Mutations in a nanobody against a RelE/ParE family toxin

The target is a type II toxin-antitoxin system RelE/ParE family toxin from Gammaproteobacteria.

Target sequence: MKPVRFLETARDDVRREKHYYRRISPDLAKQFQHALEIAVKSAATQPLAMQVIENEIRRWPLNTFPHGVLYRNEDDFILVLAVFHPKQAPERWQSLPRT

Starting nanobody, numbered sequentially along the chain: EVQLVESGGGLVQAGGSLRLFCAASGFTVGYPKMAWLRQAPGKRREWVADISFEGITEYADSVKDRFTISRDNAKNTVSLQMNSLKPEDTAIYFCARVFRITDWGFRVLEQTIDYWGQGTQVTVSS

Predicted complex (target, then binder):
Amino acid sequence: MKPVRFLETARDDVRREKHYYRRISPDLAKQFQHALEIAVKSAATQPLAMQVIENEIRRWPLNTFPHGVLYRNEDDFILVLAVFHPKQAPERWQSLPRT
Amino acid sequence: EVQLVESGGGLVQAGGSLRLFCAASGFTVGYPKMAWLRQAPGKRREWVADISFEGITEYADSVKDRFTISRDNAKNTVSLQMNSLKPEDTAIYFCARVFRITDWGFRVLEQTIDYWGQGTQVTVSS
Repeated sequence: MKPVRFLETARDDVRREKHYYRRISPDLAKQFQHALEIAVKSAATQPLAMQVIENEIRRWPLNTFPHGVLYRNEDDFILVLAVFHPKQAPERWQSLPRT
Repeated sequence: EVQLVESGGGLVQAGGSLRLFCAASGFTVGYPKMAWLRQAPGKRREWVADISFEGITEYADSVKDRFTISRDNAKNTVSLQMNSLKPEDTAIYFCARVFRITDWGFRVLEQTIDYWGQGTQVTVSS
């Protein structure tokens, strides 16, 4: 399993989504966190399993939630760039760092 | 294409004020950390102020309480209000897009700049 690193803004994505689900129920927020952890660990275990979609970015979908983990496979780690809902505004893509 | 364009520089007397603007295109300023840096003649570029995605601001000690960074997401701009200016504030001021990289435990491991503006000159006379 490769080491995992995050853009600070990807961590902010996680915090925002967990807060949203916690307002519905604390159990749903825990389920979201668990699904996120599984997706991130899967990407770190098999970094090349998902196809590159753009700019060396790959997407690992969460189980039971519509979100995806956007990441790059770097030499020594995976870099999580974002965690976002598929219907979020396209401007989010333009705000990701270039490689 | 990402671009950052600074404006609002000029000549001002000590004790005066200026407001700098950074116009961004090709991305939304509300997502990445945005920063102002400056470089005086013969000196290294130094960090001045930054503003996070969440709107949290940080300042260099030398400018704290005199400068204010803000952003306007509707206009896609970042600005720097500079009050009580001193001759030591004379520099070219740059707008930058900054990314922080953390571990899972939120410890900051690295900070990088991927785009800079061309800069705007601020000159403070005695």

All structures and effects described here are computed, not measured by experiment.

Problem 1. Should the nanobody mutant T102V bind the target worse than the starting design?

Solution. No, it is predicted to bind better and becomes the current lead. This CDR3 position keeps its backbone hydrogen bond with target F6 and its packing on target E8, and now also packs against F6. Replacing a hydroxyl with a methyl group probably suits that aromatic neighbour.

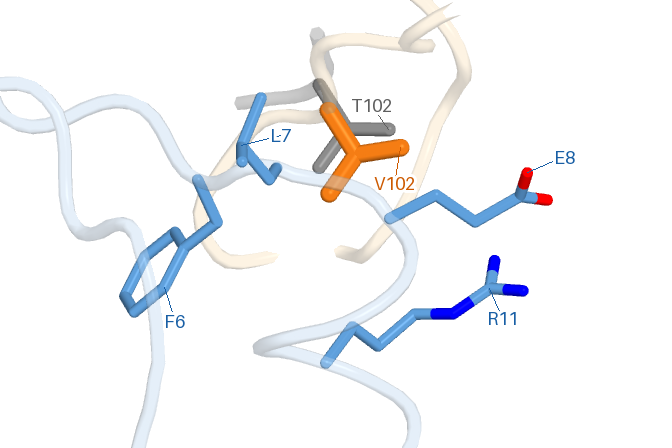
T102V with the old side chain in gray, the new one in orange, and target F6, L7, E8 and R11 in blue. Each close-up shows one of several predicted models, with close polar atoms joined by dashes; the text counts only contacts that most of the models share.

Problem 2. Consider W104Y. Does it raise, lower or preserve binding?

Solution. It roughly preserves predicted binding, so the lead stands. In CDR3, tryptophan lies against target V4, F6 and V40. The smaller tyrosine loses V40 but keeps the others, which seems to be enough.

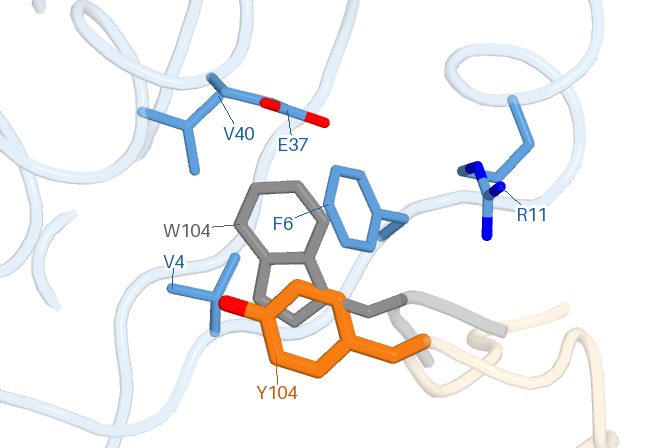
W104Y beside target V4, F6 and V40.

Problem 3. What is the verdict on F53T with F99V?

Solution. Favourable: predicted binding improves, and both mutations are carried forward. In CDR2, F53 has no lasting contact, whereas threonine hydrogen-bonds to D12 on a target helix. In CDR3, V99 keeps contact with target P97 but gives up target L7, and binder R97 gains a hydrogen bond to the backbone of target S95. The new polar contacts may explain the gain, but neither mutation is tested alone.

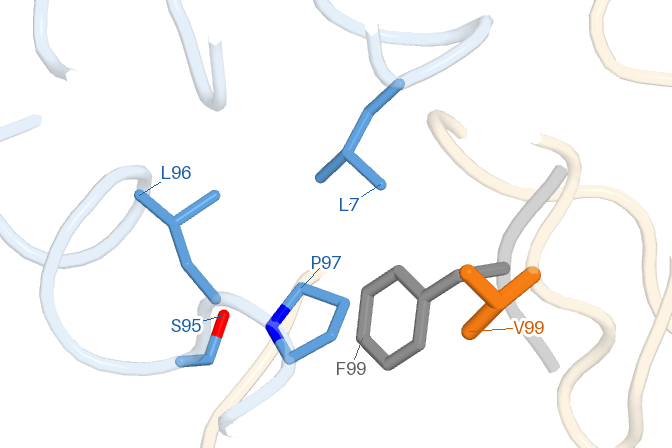
F99V beside target L7, S95, L96 and P97.

Problem 4. Would I101N with F106H disrupt binding?

Solution. Yes, predicted binding is severely disrupted, and the pair is dropped. In the current lead's CDR3, I101 rests on target strand residues R5 and L79, and F106 on target R11. The mutant cannot be placed reliably on the target. A polar amide may suit isoleucine's hydrophobic contact poorly, though either mutation could contribute.

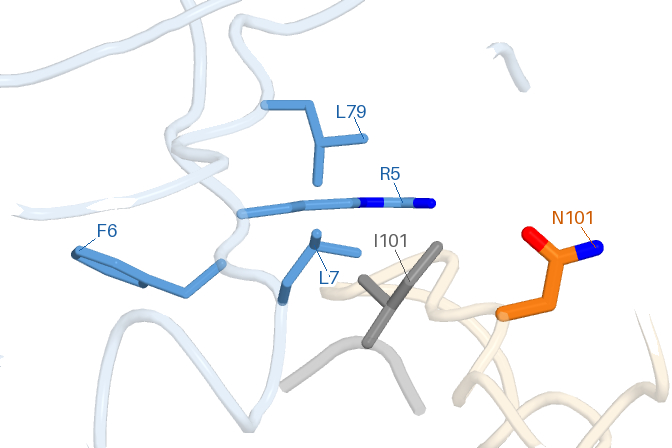
I101N laid onto the earlier design's pose, with target R5, L7 and L79.

Problem 5. How does the mutant with Y31W and Y115E bind compared with the current lead?

Solution. It is predicted to bind more weakly and is set aside. In CDR1, Y31 packs against target R92, while tryptophan finds no stable partner. CDR3 position 115 has none before or after. Binder D114 gains contact with target P97, but binder T53 loses its hydrogen bond to target D12, which may account for the decline.

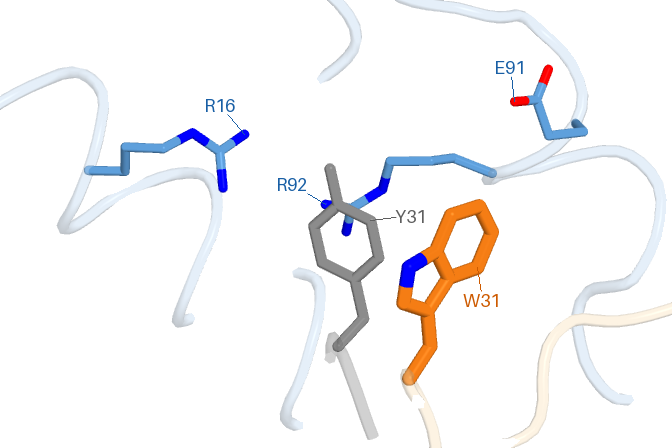
Y31W near target R16, E91 and R92.

Problem 6. Should Y31F and R100P go into the affinity-maturation round?

Solution. No, together they are predicted to undermine binding badly, and no dependable binding arrangement emerges. In the current lead, Y31 touches target R92, and R100 in CDR3 holds target E8 through packing, a salt bridge and a backbone hydrogen bond. Proline has neither a charge nor a backbone NH, making it the likelier cause, although its effect is not isolated.

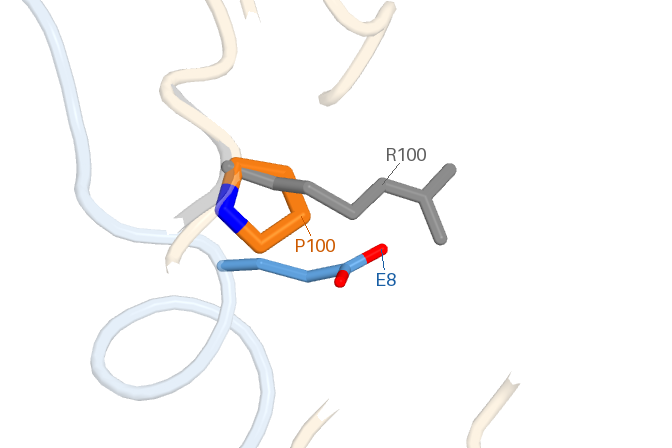
R100P beside target E8.

Problem 7. Should the mutant with Y31I and D103E bind worse than the current lead?

Solution. Yes, it is predicted to bind far worse and is not kept. Binder position 31 trades target R92 for target T9, while CDR3 position 103 only grazes target F6 with either acid. The hydrogen bond from binder T53 to target D12 also disappears. These modest changes do not fully explain so large a drop.

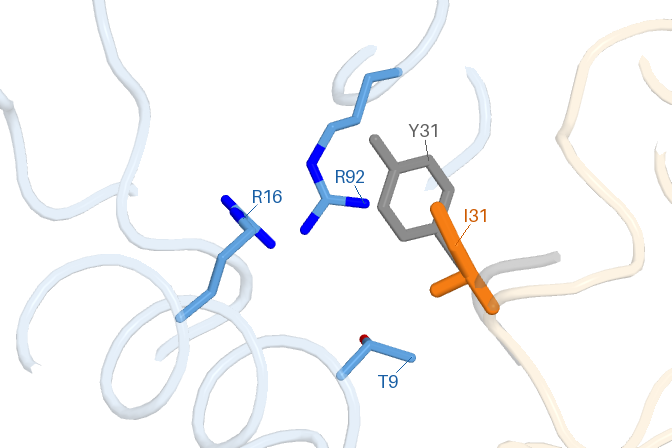
Y31I near target T9, R16 and R92.

Problem 8. Consider I101R. Does it raise, lower or preserve binding?

Solution. It lowers predicted binding sharply, so isoleucine stays. The packing on target R5 and L79 gives way to a complex that cannot be modelled with confidence. Arginine probably brings too much length to this hydrophobic contact, along with a positive charge beside target R5.

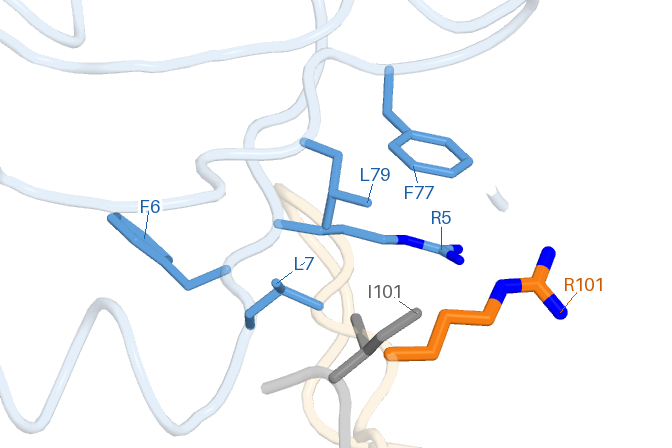
I101R laid onto the earlier design's pose, with target R5, L7, F77 and L79.

Problem 9. What is the verdict on F106D?

Solution. Favourable: computed binding improves, making this the current lead. Phenylalanine only packs against target R11, whereas aspartate keeps that contact and forms salt bridges with target R11 and R15. Binder W104 gains a backbone hydrogen bond to R11, though binder E54 loses its salt bridge with R15. An acid appears to suit this positive stretch of helix better than a ring does.

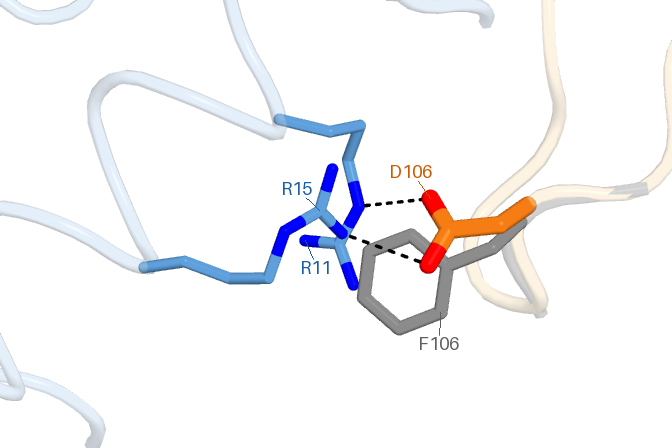
F106D beside target R11 and R15.

Problem 10. Would R97V, R100Y and D114W together disrupt binding?

Solution. Yes, predicted binding falls greatly, and these CDR3 mutations are discarded. V97 loses arginine's hydrogen bond to target S95. Y100 keeps the backbone bond and packing with target E8 but cannot form the salt bridge. Where D114 only brushes target P97, tryptophan packs on target T9, L96 and P97. The nanobody shifts, its Y31 leaving target R92 and its V99 moving from P97 to target L7. The added packing apparently cannot make up for the losses.

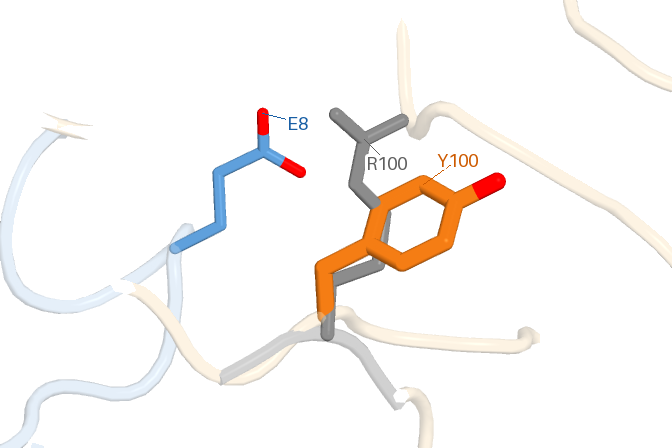
R100Y beside target E8.

Problem 11. How does the K33R mutant bind compared with the current lead?

Solution. It is predicted to bind more tightly and takes over as the lead. Lysine at this CDR1 position makes no persistent contact, while arginine forms a salt bridge with target E8, perhaps thanks to its longer reach and broader charged group. Binder Y31 also gains contact with target S95, as binder R97 loses its hydrogen bond there.

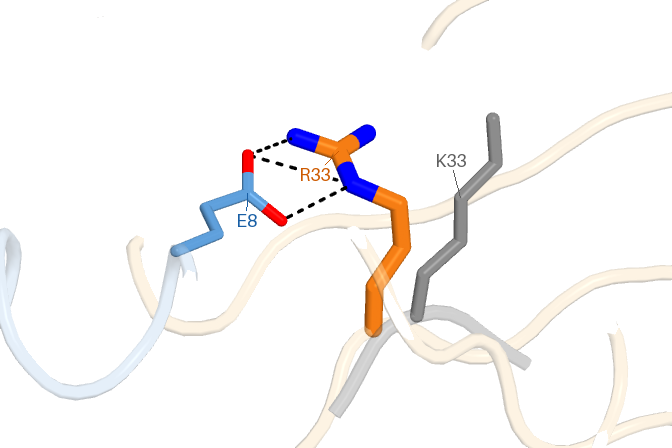
K33R beside target E8.

Problem 12. Should T28S, P32N and T53S go into the affinity-maturation round?

Solution. Yes, they boost predicted binding, and all three join the current lead. In CDR1, position 28 stays near target E91 and swaps a faint contact with target S95 for one with Q94, while position 32 still skims target T9 but leaves S95. S53 retains the hydrogen bond to target D12. The benefit may be indirect: the backbone of binder G26 and the side chain of binder R97 gain hydrogen bonds to S95, and binder E54 packs on D12, although binder Y31 leaves S95.

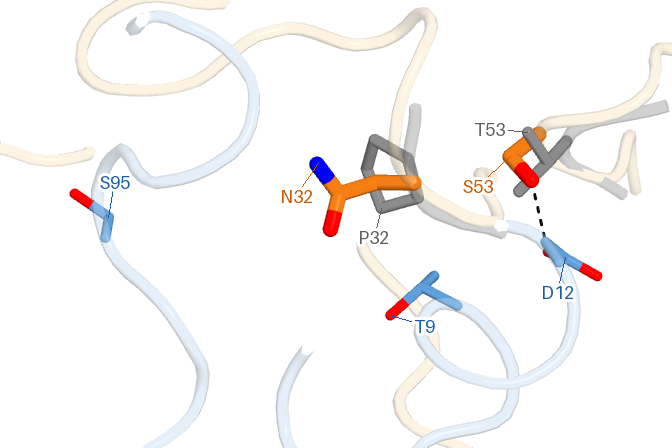
T53S and P32N with target T9, D12 and S95.

Problem 13. Should the S53T mutant bind worse than the current lead?

Solution. No, it is expected to bind about the same, and serine stays. Either hydroxyl can hydrogen-bond to target D12, and losing the packing of binder E54 on D12 costs little. T53S is therefore unlikely to explain the gain in mutant 12.

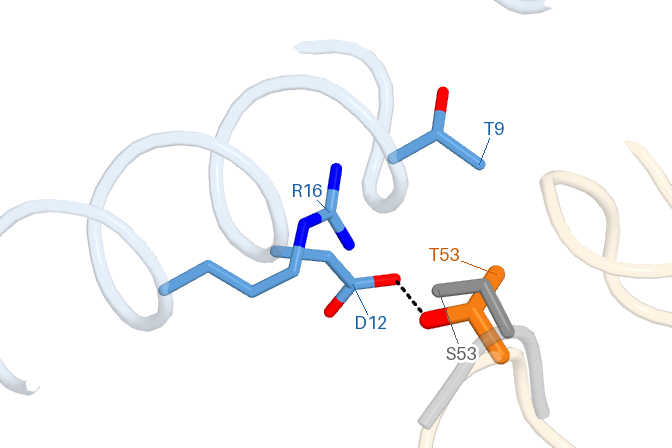
S53T near target T9, D12 and R16.

Problem 14. Consider Y31Q, S53A and W104Y together. Do they raise, lower or preserve binding?

Solution. They lower predicted binding and are left out. Q31 gives up tyrosine's packing on target E91 and R92, and A53 has no hydroxyl to offer target D12. Y104 keeps target F6 and the backbone bond to target R11, but exchanges target E37 and V40 for V4. Binder G26 and E54 also lose contacts. Since W104Y alone is neutral in an earlier lead, the other two mutations are the stronger suspects.

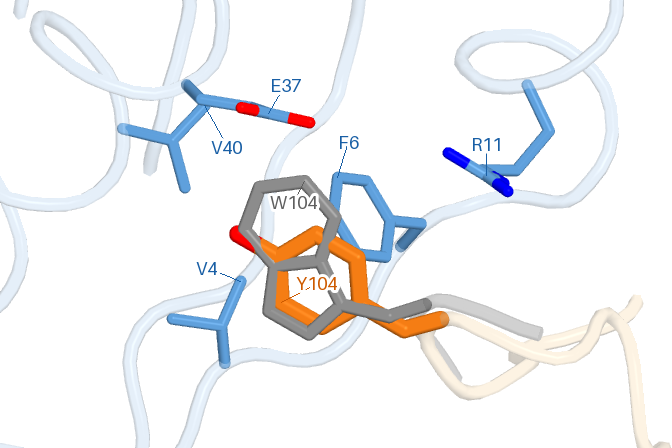
W104Y with target V4, F6, R11, E37 and V40.

Problem 15. What is the verdict on E54D?

Solution. Neutral: predicted binding is essentially unchanged, and the lead keeps glutamate. In the current lead this CDR2 residue again forms a salt bridge with target R15, while lying close to the like charge of target D12. The shorter aspartate does both as well and loses only the packing on D12, so length seems to matter little.

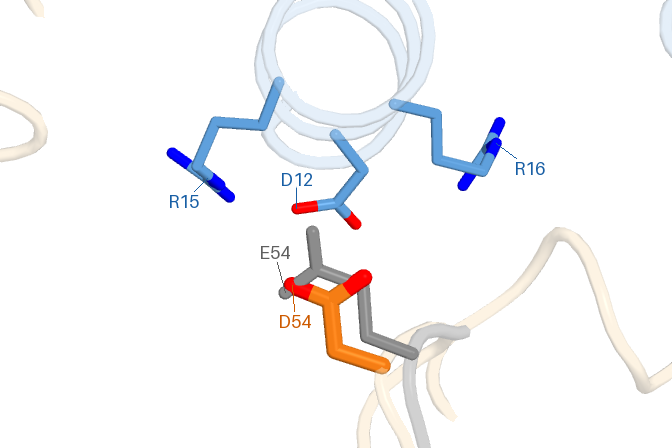
E54D near target D12, R15 and R16.

Problem 16. Would Y31W alone disrupt binding?

Solution. No, modelled binding looks undisturbed, and the lead is unchanged. Tryptophan keeps tyrosine's packing on target E91 and R92, reaches target R16 and S95, and hydrogen-bonds to E91, yet the extra contacts bring no clear gain. This casts suspicion on Y115E in mutant 5, though that mutant has a different background.

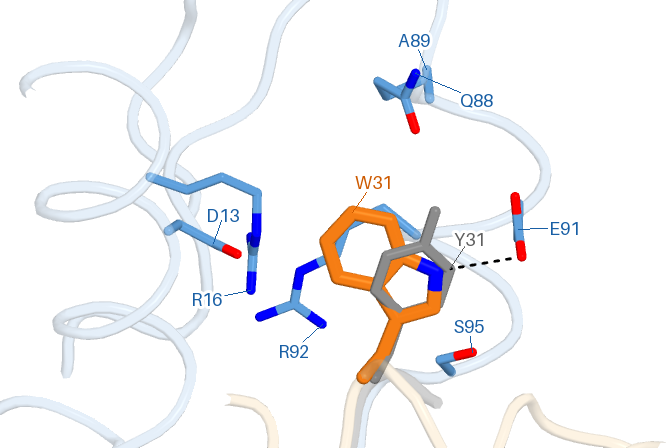
Y31W with target R16, E91, R92 and S95.

Problem 17. How does the R100N mutant bind compared with the current lead?

Solution. It is predicted to bind far more weakly, so arginine stays. Asparagine keeps the backbone bond and packing with target E8, but replaces the salt bridge with a hydrogen bond. The nanobody shifts: its G26 and Y31 lose their contacts, while its E110 pairs with target R5. Arginine's charge and reach probably help set the orientation of the whole binder.

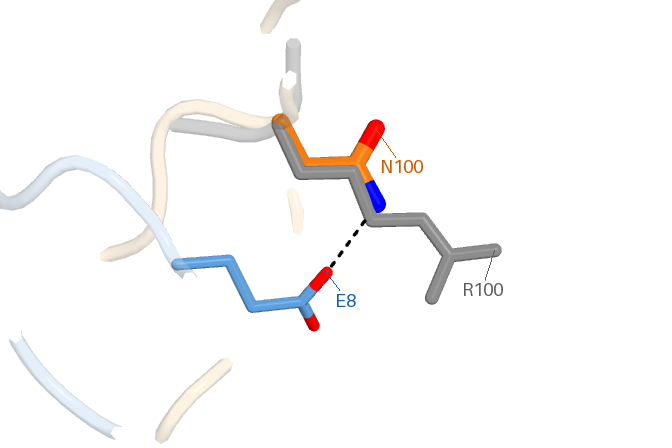
R100N beside target E8.

Problem 18. Should D114L go into the affinity-maturation round?

Solution. No, it is predicted to weaken binding. Aspartate and leucine both make only glancing contact with target P97, so local contacts do not explain the result. Binder G26 loses its backbone hydrogen bond to target S95, hinting that this CDR3 mutation affects how the loops sit.

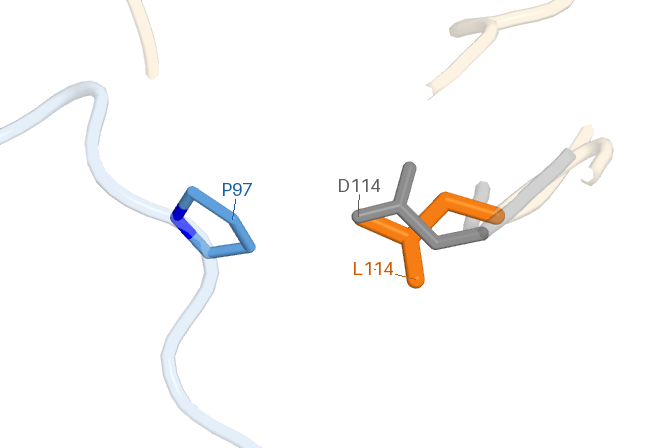
D114L beside target P97.

Problem 19. Should the S28T mutant bind worse than the current lead?

Solution. No, predicted binding is about the same, and serine is retained. Both residues sit at the fringe of target E91 and Q94. With reversals at binder positions 28 and 53 each neutral, P32N is the likeliest source of the gain in mutant 12, although it is never tested alone.

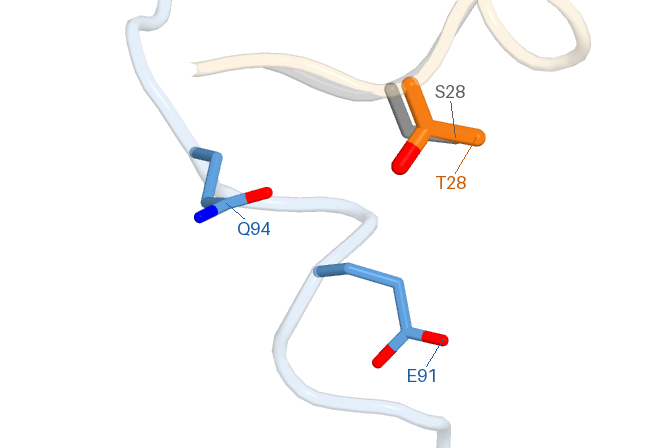
S28T near target E91 and Q94.

The best design overall is mutant 12, which is predicted to bind far better than the start and has a confidently modelled interface. Relative to the start, it carries T28S, P32N, K33R, F53S, F99V, T102V and F106D.

Final sequence: EVQLVESGGGLVQAGGSLRLFCAASGFSVGYNRMAWLRQAPGKRREWVADISSEGITEYADSVKDRFTISRDNAKNTVSLQMNSLKPEDTAIYFCARVVRIVDWGDRVLEQTIDYWGQGTQVTVSS

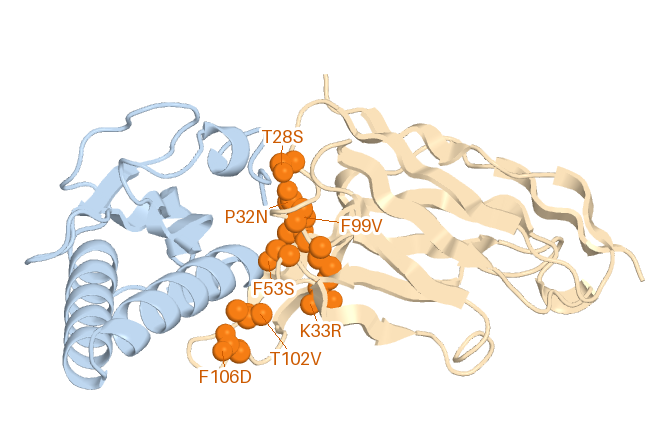
The final complex, with the target in pale blue, the nanobody in pale orange and the side chains that differ from the start as orange spheres.

Against this target, the predictions favour a CDR3 that makes backbone hydrogen bonds with target F6 and E8 and surrounds them with hydrophobic packing. That means isoleucine at binder position 101 against target R5 and L79, valine at 102, and an aromatic residue at 104 against target F6. Binder V99 and L109 add contacts with target P97 and R5, respectively.

Around this core, they favour complementary polar groups: arginines at binder positions 33 and 100 for target E8, aspartate at 106 for target R11 and R15, either acid at 54 for R15, and serine or threonine at 53 for target D12. Tyrosine or tryptophan at binder position 31 suits target E91 and R92 in the final design, while binder G26 and R97 hold target S95.

The clearest mutations to avoid are those that remove the arginine at binder position 100 or put one at 101, with a smaller penalty for leucine at 114. Extra bulk alone does not reliably improve predicted binding, even when it adds contacts.